# Side-chain preferences at the surface of a NUDIX hydrolase

A phenylalanine on a helix of the target, a NUDIX hydrolase from Haloarculaceae, marked the site occupied by a 70-residue minibinder. All structures and binding outcomes described here were computed, not measured.

Target sequence: MTLESRTRETVRMELERLVDAYGDVPVRRDTVTNDPDFFERGAKLAEEGWLGDAGAWVTDEDGRVLLIKHRGAPETWGTPGGGHEPGEGLDDTARREVREETGVDCTLTGLYYARWKTIVHAEDADRRLHMLTVEFDAEASGGDIDVSDDEVLAAEWFETVPEALHEIPATRSPDESA

Starting binder: RVRIFEFGGYLIVVVETEDGGVRIYIYPEDNPDKPQAVVEIDDLDIGDLSDEELEAILRQLLFSPRLRFF

Folding the sequences together gives this model.
């Protein structure tokens, strides 16, 4: 069985499992062409059982949204999340990363969106692998913000989502009507 | 048309495709002659987005753990 076939089946099975558990999700199919060295890094992770990444749109009882600043984009607030670890589901990934990055526990309530990525080697288009990115809907279920992750610069509850974040996905929020 | 952004140690070049989608070239700042990744999105219309709006999307894309370029 090729790496492409194995990763495609893994993505399909995980997406089906998540839909079964959390409900329907809009799925975007994207193509990502990687330079050879970057592709080989991804292929090695996939051989080890890494299947993608996950995050969550976490709200509290007051409708506030939990956002972080990550060191890689220090001026931008975004949702918490991170990379999959072999042996867990992407729902486990989302819960773990929310806890690690913010100190907050959450209960996943649904699926916000998914990206099914086909990763293609830049110099050999027959070399491919599949990865899955999922963002969940979630409700805070415990814990206070406690930022101890070196990659996280800040975590905060927002009553009003910053305008920049409203462009996720590629649509402007209607709450800025003039 | 071509729109260009710099953040997070990357040069990001966004090109609208003839088919109504977007191609995003992501260059590391220490090797700007060769993209680390190229993302193709078939059904994204950026024509009505300001540079600020598009930058916000790109920042979330790079910041989001969902995008590792593979």
């Amino acid at each position: 069985m090729t790496l492409e076939s194995r990763t495609r089946e893994t993505v399909r099975m995980e997406l089906e499992r998540l839909v079964d558990a959390y409900g329907d999700v809009p799925v975007r199919r994207d193509t990502v062409t990687n330079d050879p060295d970057f592709f080989e890094r991804g292929a090695k992770l996939a051989e080890e059982g890494w299947l993608g990444d996950a995050g969550a749109w976490v709200t509290d009882e007051d409708g506030r949204v939990l956002l972080i600043k990550h060191r890689g984009a220090p001026e931008t607030w975004g949702t918490p999340g991170g990379g999959h670890e072999p042996g867990e589901g992407l729902d486990d990934t989302a819960r773990r990363e929310v806890r690690e990055e913010t100190g907050v526990d959450c209960t996943l309530t649904g699926l916000y969106y998914a990206r099914w990525k086909t990763i293609v080697h830049a110099e050999d288009a027959d070399r491919r692998l599949h990865m899955l990115t999922v963002e969940f809907d979630a409700e805070a279920s415990g814990g206070d913000i406690d930022v101890s992750d070196d990659e996280v610069l800040a975590a905060e509850w927002f009553e009003t989502v910053p305008e920049a974040l409203h462009e996720i996905p590629a649509t402007r929020s209607p709450d800025e009507s003039a | 048309r071509v729109r260009i952004f710099e953040f997070g140690g990357y040069l990001i070049v966004v090109v609208e495709t003839e088919d109504g989608g977007v191609r995003i070239y992501i260059y590391p700042e220490d090797n700007p002659d060769k993209p680390q990744a190229v993302v193709e999105i078939d059904d994204l219309d950026i024509g009505d987005l300001s540079d600020e709006e598009l930058e916000a999307i790109l920042r979330q894309l790079l910041f989001s753990p969902r995008l590792r370029f593979f």

That phenylalanine, Phe38, lay against binder Gln36, Phe69 and Phe70. The binder's fourth strand formed backbone hydrogen bonds with target Thr31, Thr33 and Asp35, while its helix reached target Thr76 and Ile168. Each candidate was built on and compared with the baseline, the best design up to that point.

## The paired strand and the end of the helix

Relative to the starting baseline, Q36V/V38I/S64R was predicted to bind better. Both strand positions kept their backbone hydrogen bonds, now with β-branched residues, which suit strands. Binder Ser64 had made no steady contact, whereas arginine reached target Asp53, Gly81 and Gly82. As the pose shifted, it took over a salt bridge to target Glu135 from binder Arg66. All three substitutions were carried forward, their separate contributions unresolved.

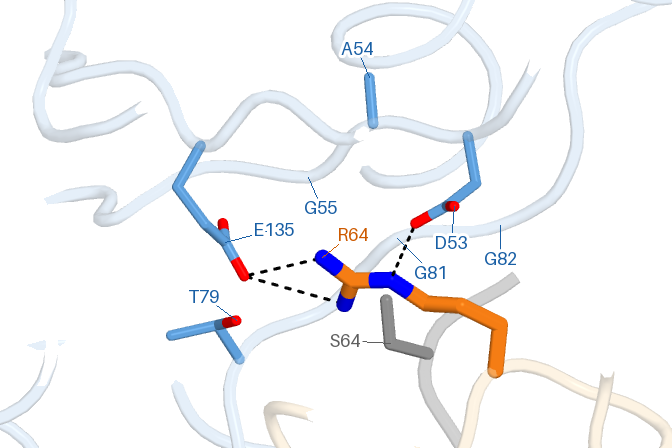
S64R near target Asp53, Gly81 and Glu135, with the old binder laid onto the new pose (old side chain gray, new orange, target residues blue). In every panel, a dashed line is a polar contact in that particular model; the discussion ignores those that don't recur across predictions.

For P35V/F63Q/R64D, predicted association was strongly disfavored. Binder position 35 stayed peripheral, but the helix lost Phe63's packing on target Gly72 and Arg64's salt bridge, and the pose moved. Aspartate plausibly suited this acidic patch poorly.

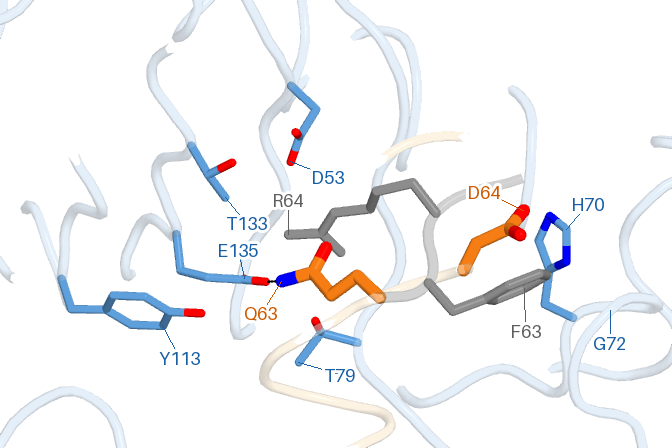
R64D and F63Q near target Asp53, Gly72 and Glu135.

With D19E/D43E, computed affinity roughly matched the baseline. Binder position 19 lay off the interface. Asp43 had formed salt bridges with target Arg28 and Arg115, while glutamate only grazed Arg28, suggesting that these pairs were dispensable. The baseline was retained.

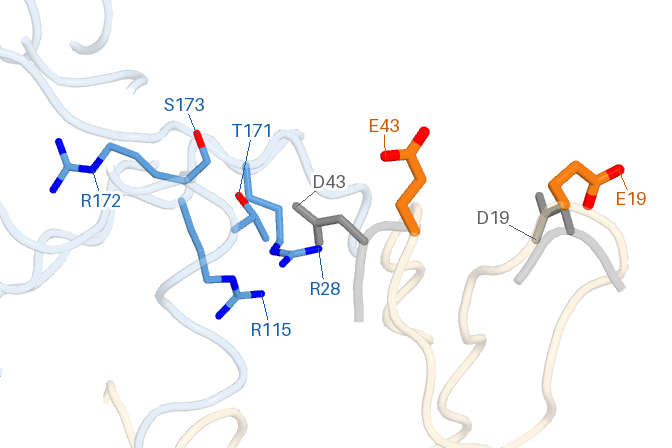
D43E and D19E, with target Arg28 and Arg115.

A37S/D42P was probably a better binder, according to the model. The serine hydroxyl added a hydrogen bond to target Asn34 that alanine could not offer. Proline remained marginal to the interface but may have stiffened its loop. Binder Phe69 also moved from target Phe38 onto Gly42, Leu45 and Trp50. This candidate became the baseline.

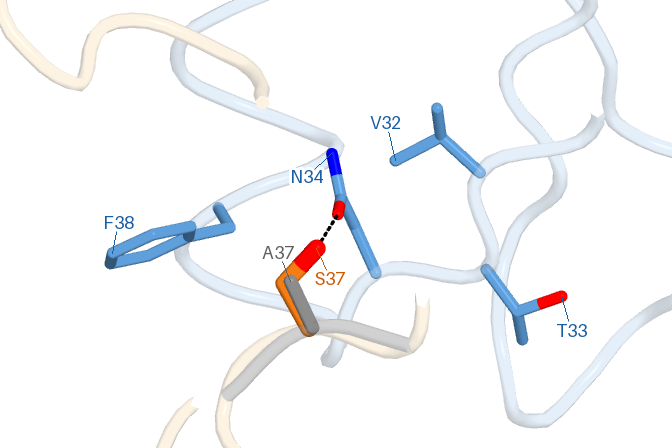
A37S beside target Thr33, Asn34 and Phe38.

Carrying E40R/R64F, the binder was expected to attach less firmly. Its position 40 kept the backbone bond to target Thr31. Phenylalanine packed on target Ile68 and His70 but gave up arginine's salt bridges to Asp53 and Glu135 and its hydrogen bond to Thr79, apparently a poor exchange.

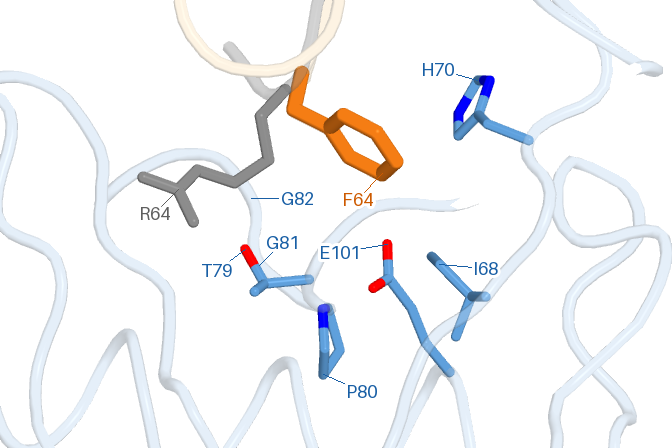
R64F among target Ile68, His70 and Thr79.

## The connecting loop and the tail

The computed outcome of L44S/E55S was negative for binding. Binder Leu44 had packed on target Thr171 and Glu55 had brushed Thr76, whereas neither serine held a contact. Lost nonpolar packing or a less stable helix could have been responsible.

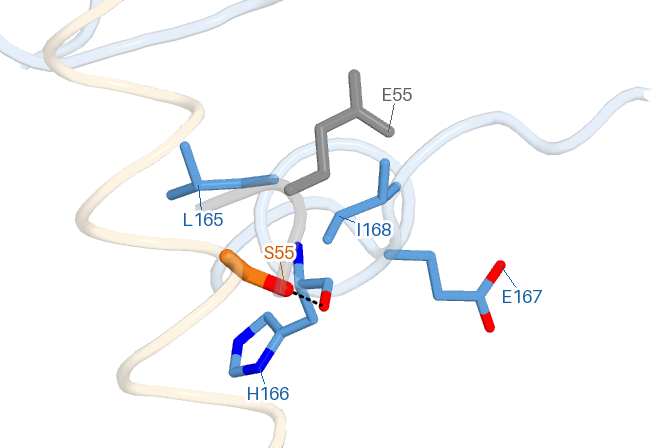
E55S with target Leu165 through Ile168, the old binder laid onto the new pose.

D45N/L49P was predicted to bind worse than the baseline. Neutralizing binder Asp45 removed its salt bridge to target Arg172, and proline lost leucine's light contact with target Glu167. Binder Phe69 also slipped back toward target Phe38, so the effect may not have been local.

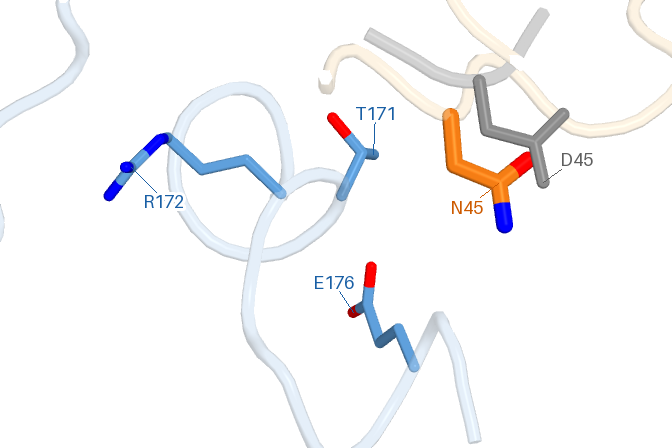
D45N near target Thr171 and Arg172.

Modelled association was heavily disfavored for V36D/L44E/F69L. Aspartate preserved the strand bond but placed a negative charge beside target Asp35, and glutamate lost leucine's packing on target Thr171. Binder Phe69 had rested on target Gly42, Leu45, Trp50 and Met131, a largely nonpolar surface that the smaller leucine scarcely reached.

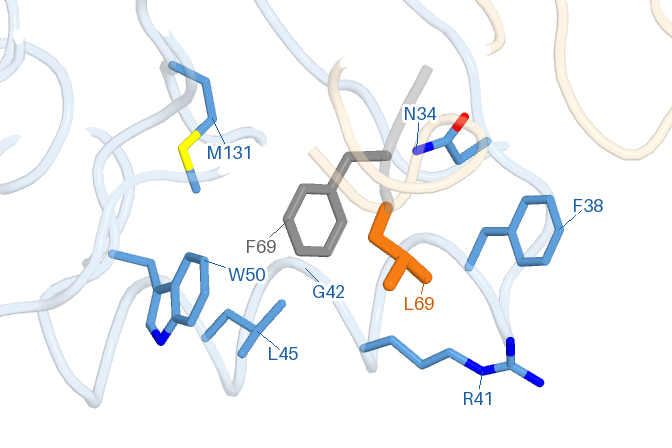
F69L against target Phe38, Gly42, Leu45, Trp50 and Met131.

## The helix face and its surroundings

With P35K/E53F/R59E, predicted affinity fell sharply. Binder Pro35 had been peripheral, Glu53 had packed on target Ala164, and Arg59 had lain along target Ala73, Thr76 and Gly78. No reliable pose emerged, leaving the cause unclear.

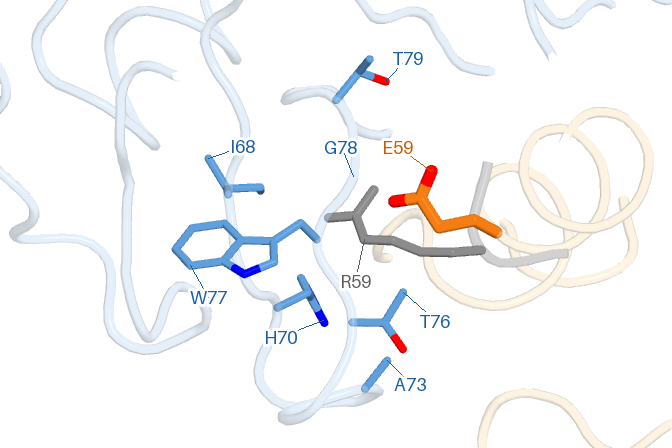
R59E with target Ala73, Thr76 and Gly78.

G8L/A56R/R64V was probably a much worse binder in the model. Leucine traded binder Gly8's backbone bond to target Gly72 for packing on Ala73, and the new Arg56 packed on target Ala164. Valine, short and uncharged, kept none of binder Arg64's contacts, and the pose shifted.

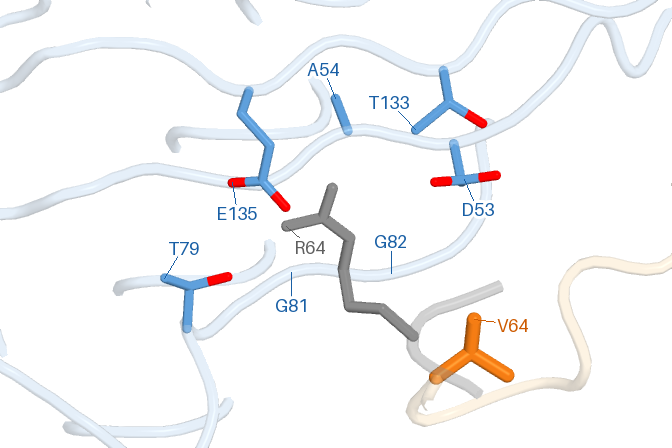
R64V near target Asp53, Thr79 and Glu135.

Bearing L49Y/F69K, the binder was expected to hold less firmly. Tyrosine gained packing on target Ala164, but lysine only skimmed target Leu45, Trp50 and Gly83. As with leucine, the packing of binder Phe69 was lost, consistent with a preference for an aromatic ring.

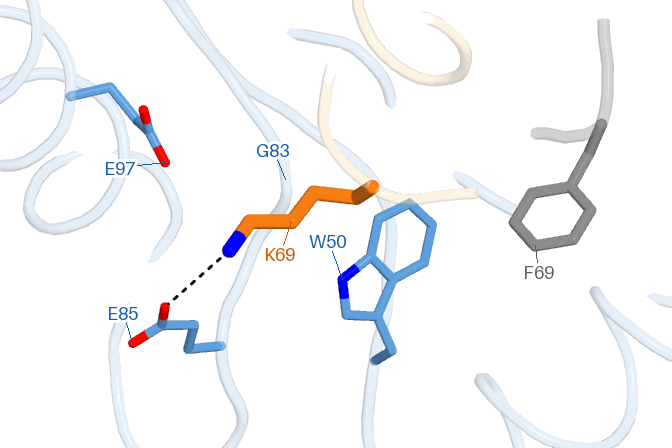
F69K near target Trp50 and Gly83, the old binder laid onto the new pose.

## The strand and its neighboring charges

For G8N/S37I/I38H, the computed outcome was strongly negative. Binder Gly8 and Ile38 had made backbone bonds to target Gly72 and Thr33, and Ser37 had bonded to target Asn34. Isoleucine lacks serine's hydroxyl, but without a dependable pose the new contacts could not be assessed.

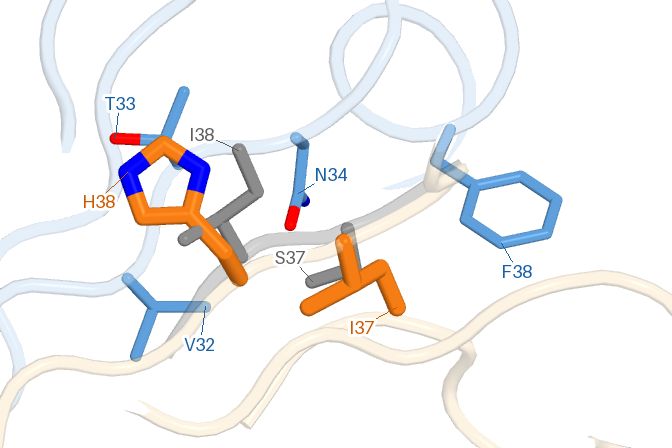
S37I and I38H beside target Thr33 and Asn34.

D43N/E53K/R59S was predicted to bind worse. Lysine replaced binder Glu53's like-charge approach to target Glu163 with a salt bridge to Glu167. However, asparagine lost binder Asp43's contacts with target Arg28 and Arg172, and serine kept only Thr76 among Arg59's target partners. The new charge pair apparently did not compensate.

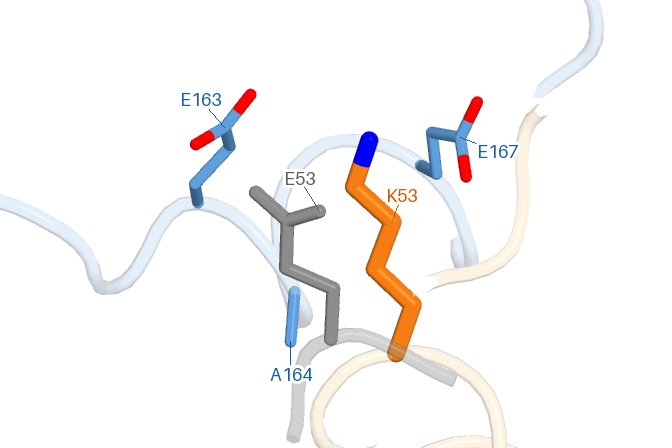
E53K near target Glu163, Ala164 and Glu167.

Predicted association was strongly disfavored for S37L/E40K/L44T, which yielded no trustworthy pose. The original side chains at binder positions 37 and 44 had engaged target Asn34 and Thr171, and position 40 had paired with target Thr31. Both bulky replacements of binder Ser37 thus accompanied large losses, hinting at limited room there.

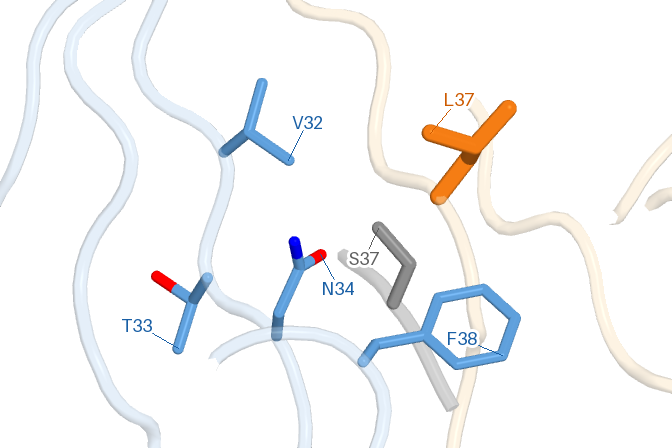
S37L beside target Asn34 and Phe38, the variant laid onto the earlier design's pose.

With E53R/E55A, computed affinity was about level with the baseline. Arginine hydrogen-bonded to the backbone of target His166 and Glu167, while alanine lost a faint contact with target Thr76. Reduced packing by binder Gln60 and Phe69 may have offset any gain. Neither substitution was kept.

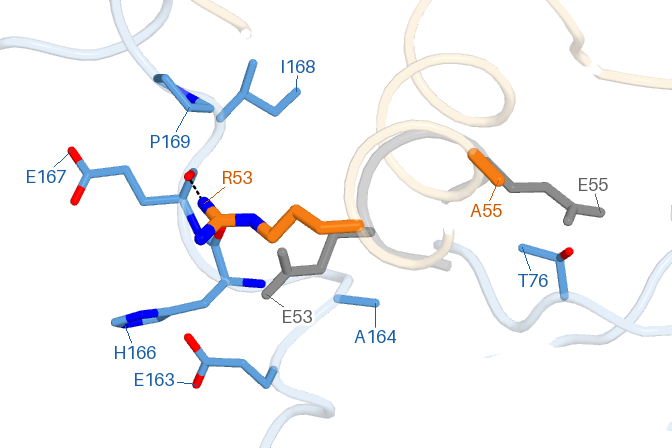
E53R and E55A with target Thr76, His166 and Glu167.

## The tail and the middle of the helix

D43E/R68P was probably a better binder by prediction. Glutamate again gave up aspartate's salt bridge to target Arg28. Binder Arg68 had packed on target Trp50, whereas proline packed on Leu45 and accepted a backbone hydrogen bond from Arg41, perhaps also ordering the tail. The earlier neutral result with D43E pointed toward the proline, although it was never tested alone. Both were carried forward.

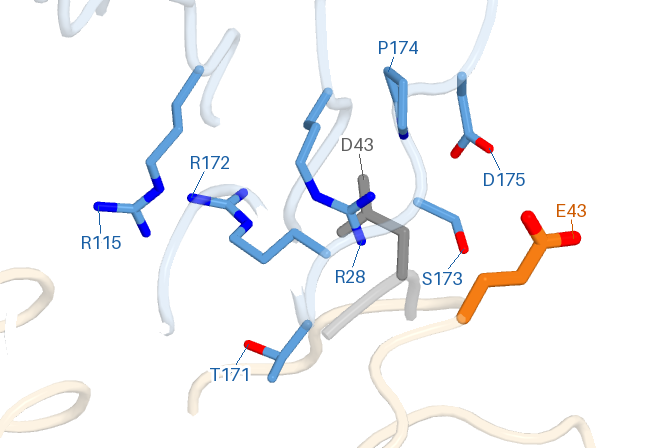
D43E near target Arg28, Thr171 and Arg172.

Carrying D30S/Q60N/F63R, the binder was expected to attach far less firmly. Its position 30 made no steady contact before or after. Shortening binder Gln60 exchanged contacts with target Thr79 and Ile168 for Glu167. Arginine bonded to the target's Thr79 backbone but abandoned binder Phe63's packing on target Gly72 and Ala73.

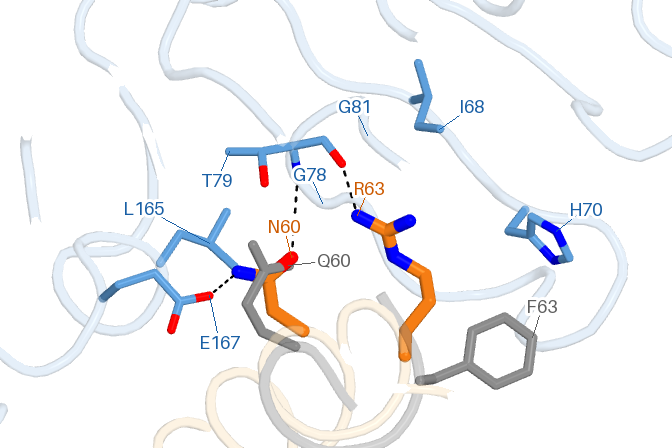
Q60N and F63R near target Thr79, Leu165 and Glu167.

The computed outcome of Q60N/F63R was also strongly negative, so the loss did not require D30S. Asparagine retained only packing on target Leu165, arginine made glancing contacts, and the pose shifted. Glutamine's reach, phenylalanine's flat ring, or both appeared to matter.

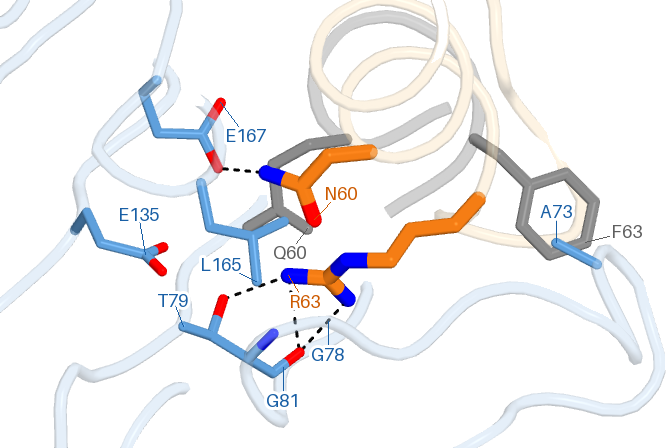
Q60N and F63R near target Ala73, Thr79 and Leu165.

## The interface as a whole

The best design carried Q36V/A37S/V38I/D42P/D43E/S64R/R68P. It was predicted to bind far better than the starting binder, with a confidently modelled interface.

Final binder: RVRIFEFGGYLIVVVETEDGGVRIYIYPEDNPDKPVSIVEIPELDIGDLSDEELEAILRQLLFRPRLPFF

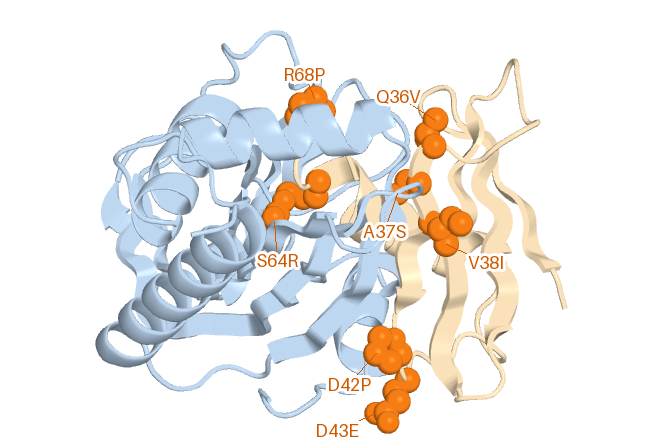
The final complex, target pale blue and binder pale orange, with side chains that differ from the start as orange spheres.

Because substitutions came in groups, the preferences at single positions remained inferences. The predictions favored a binder strand paired with target Thr31 through Asp35, with β-branched residues at 36 and 38 and a small hydrogen-bonding serine at 37 facing target Asn34. On the binder's helix, they favored Arg59 along target Thr76, Gln60 reaching Thr79 and Ile168, Phe63 on Gly72 and Ala73, and a long, positive Arg64 between Asp53 and Glu135. In the tail, they favored Pro68 beside target Leu45 and an aromatic Phe69 against Phe38, Gly42, Leu45 and Met131.

The predictions disfavored candidates with bulk at binder position 37, polar replacements of Leu44 or Phe63, shorter side chains at 59 or 60, an acidic or neutral residue at 64, or no ring at 69. Adding a positive charge at binder position 53 brought no net predicted gain in the combinations tried.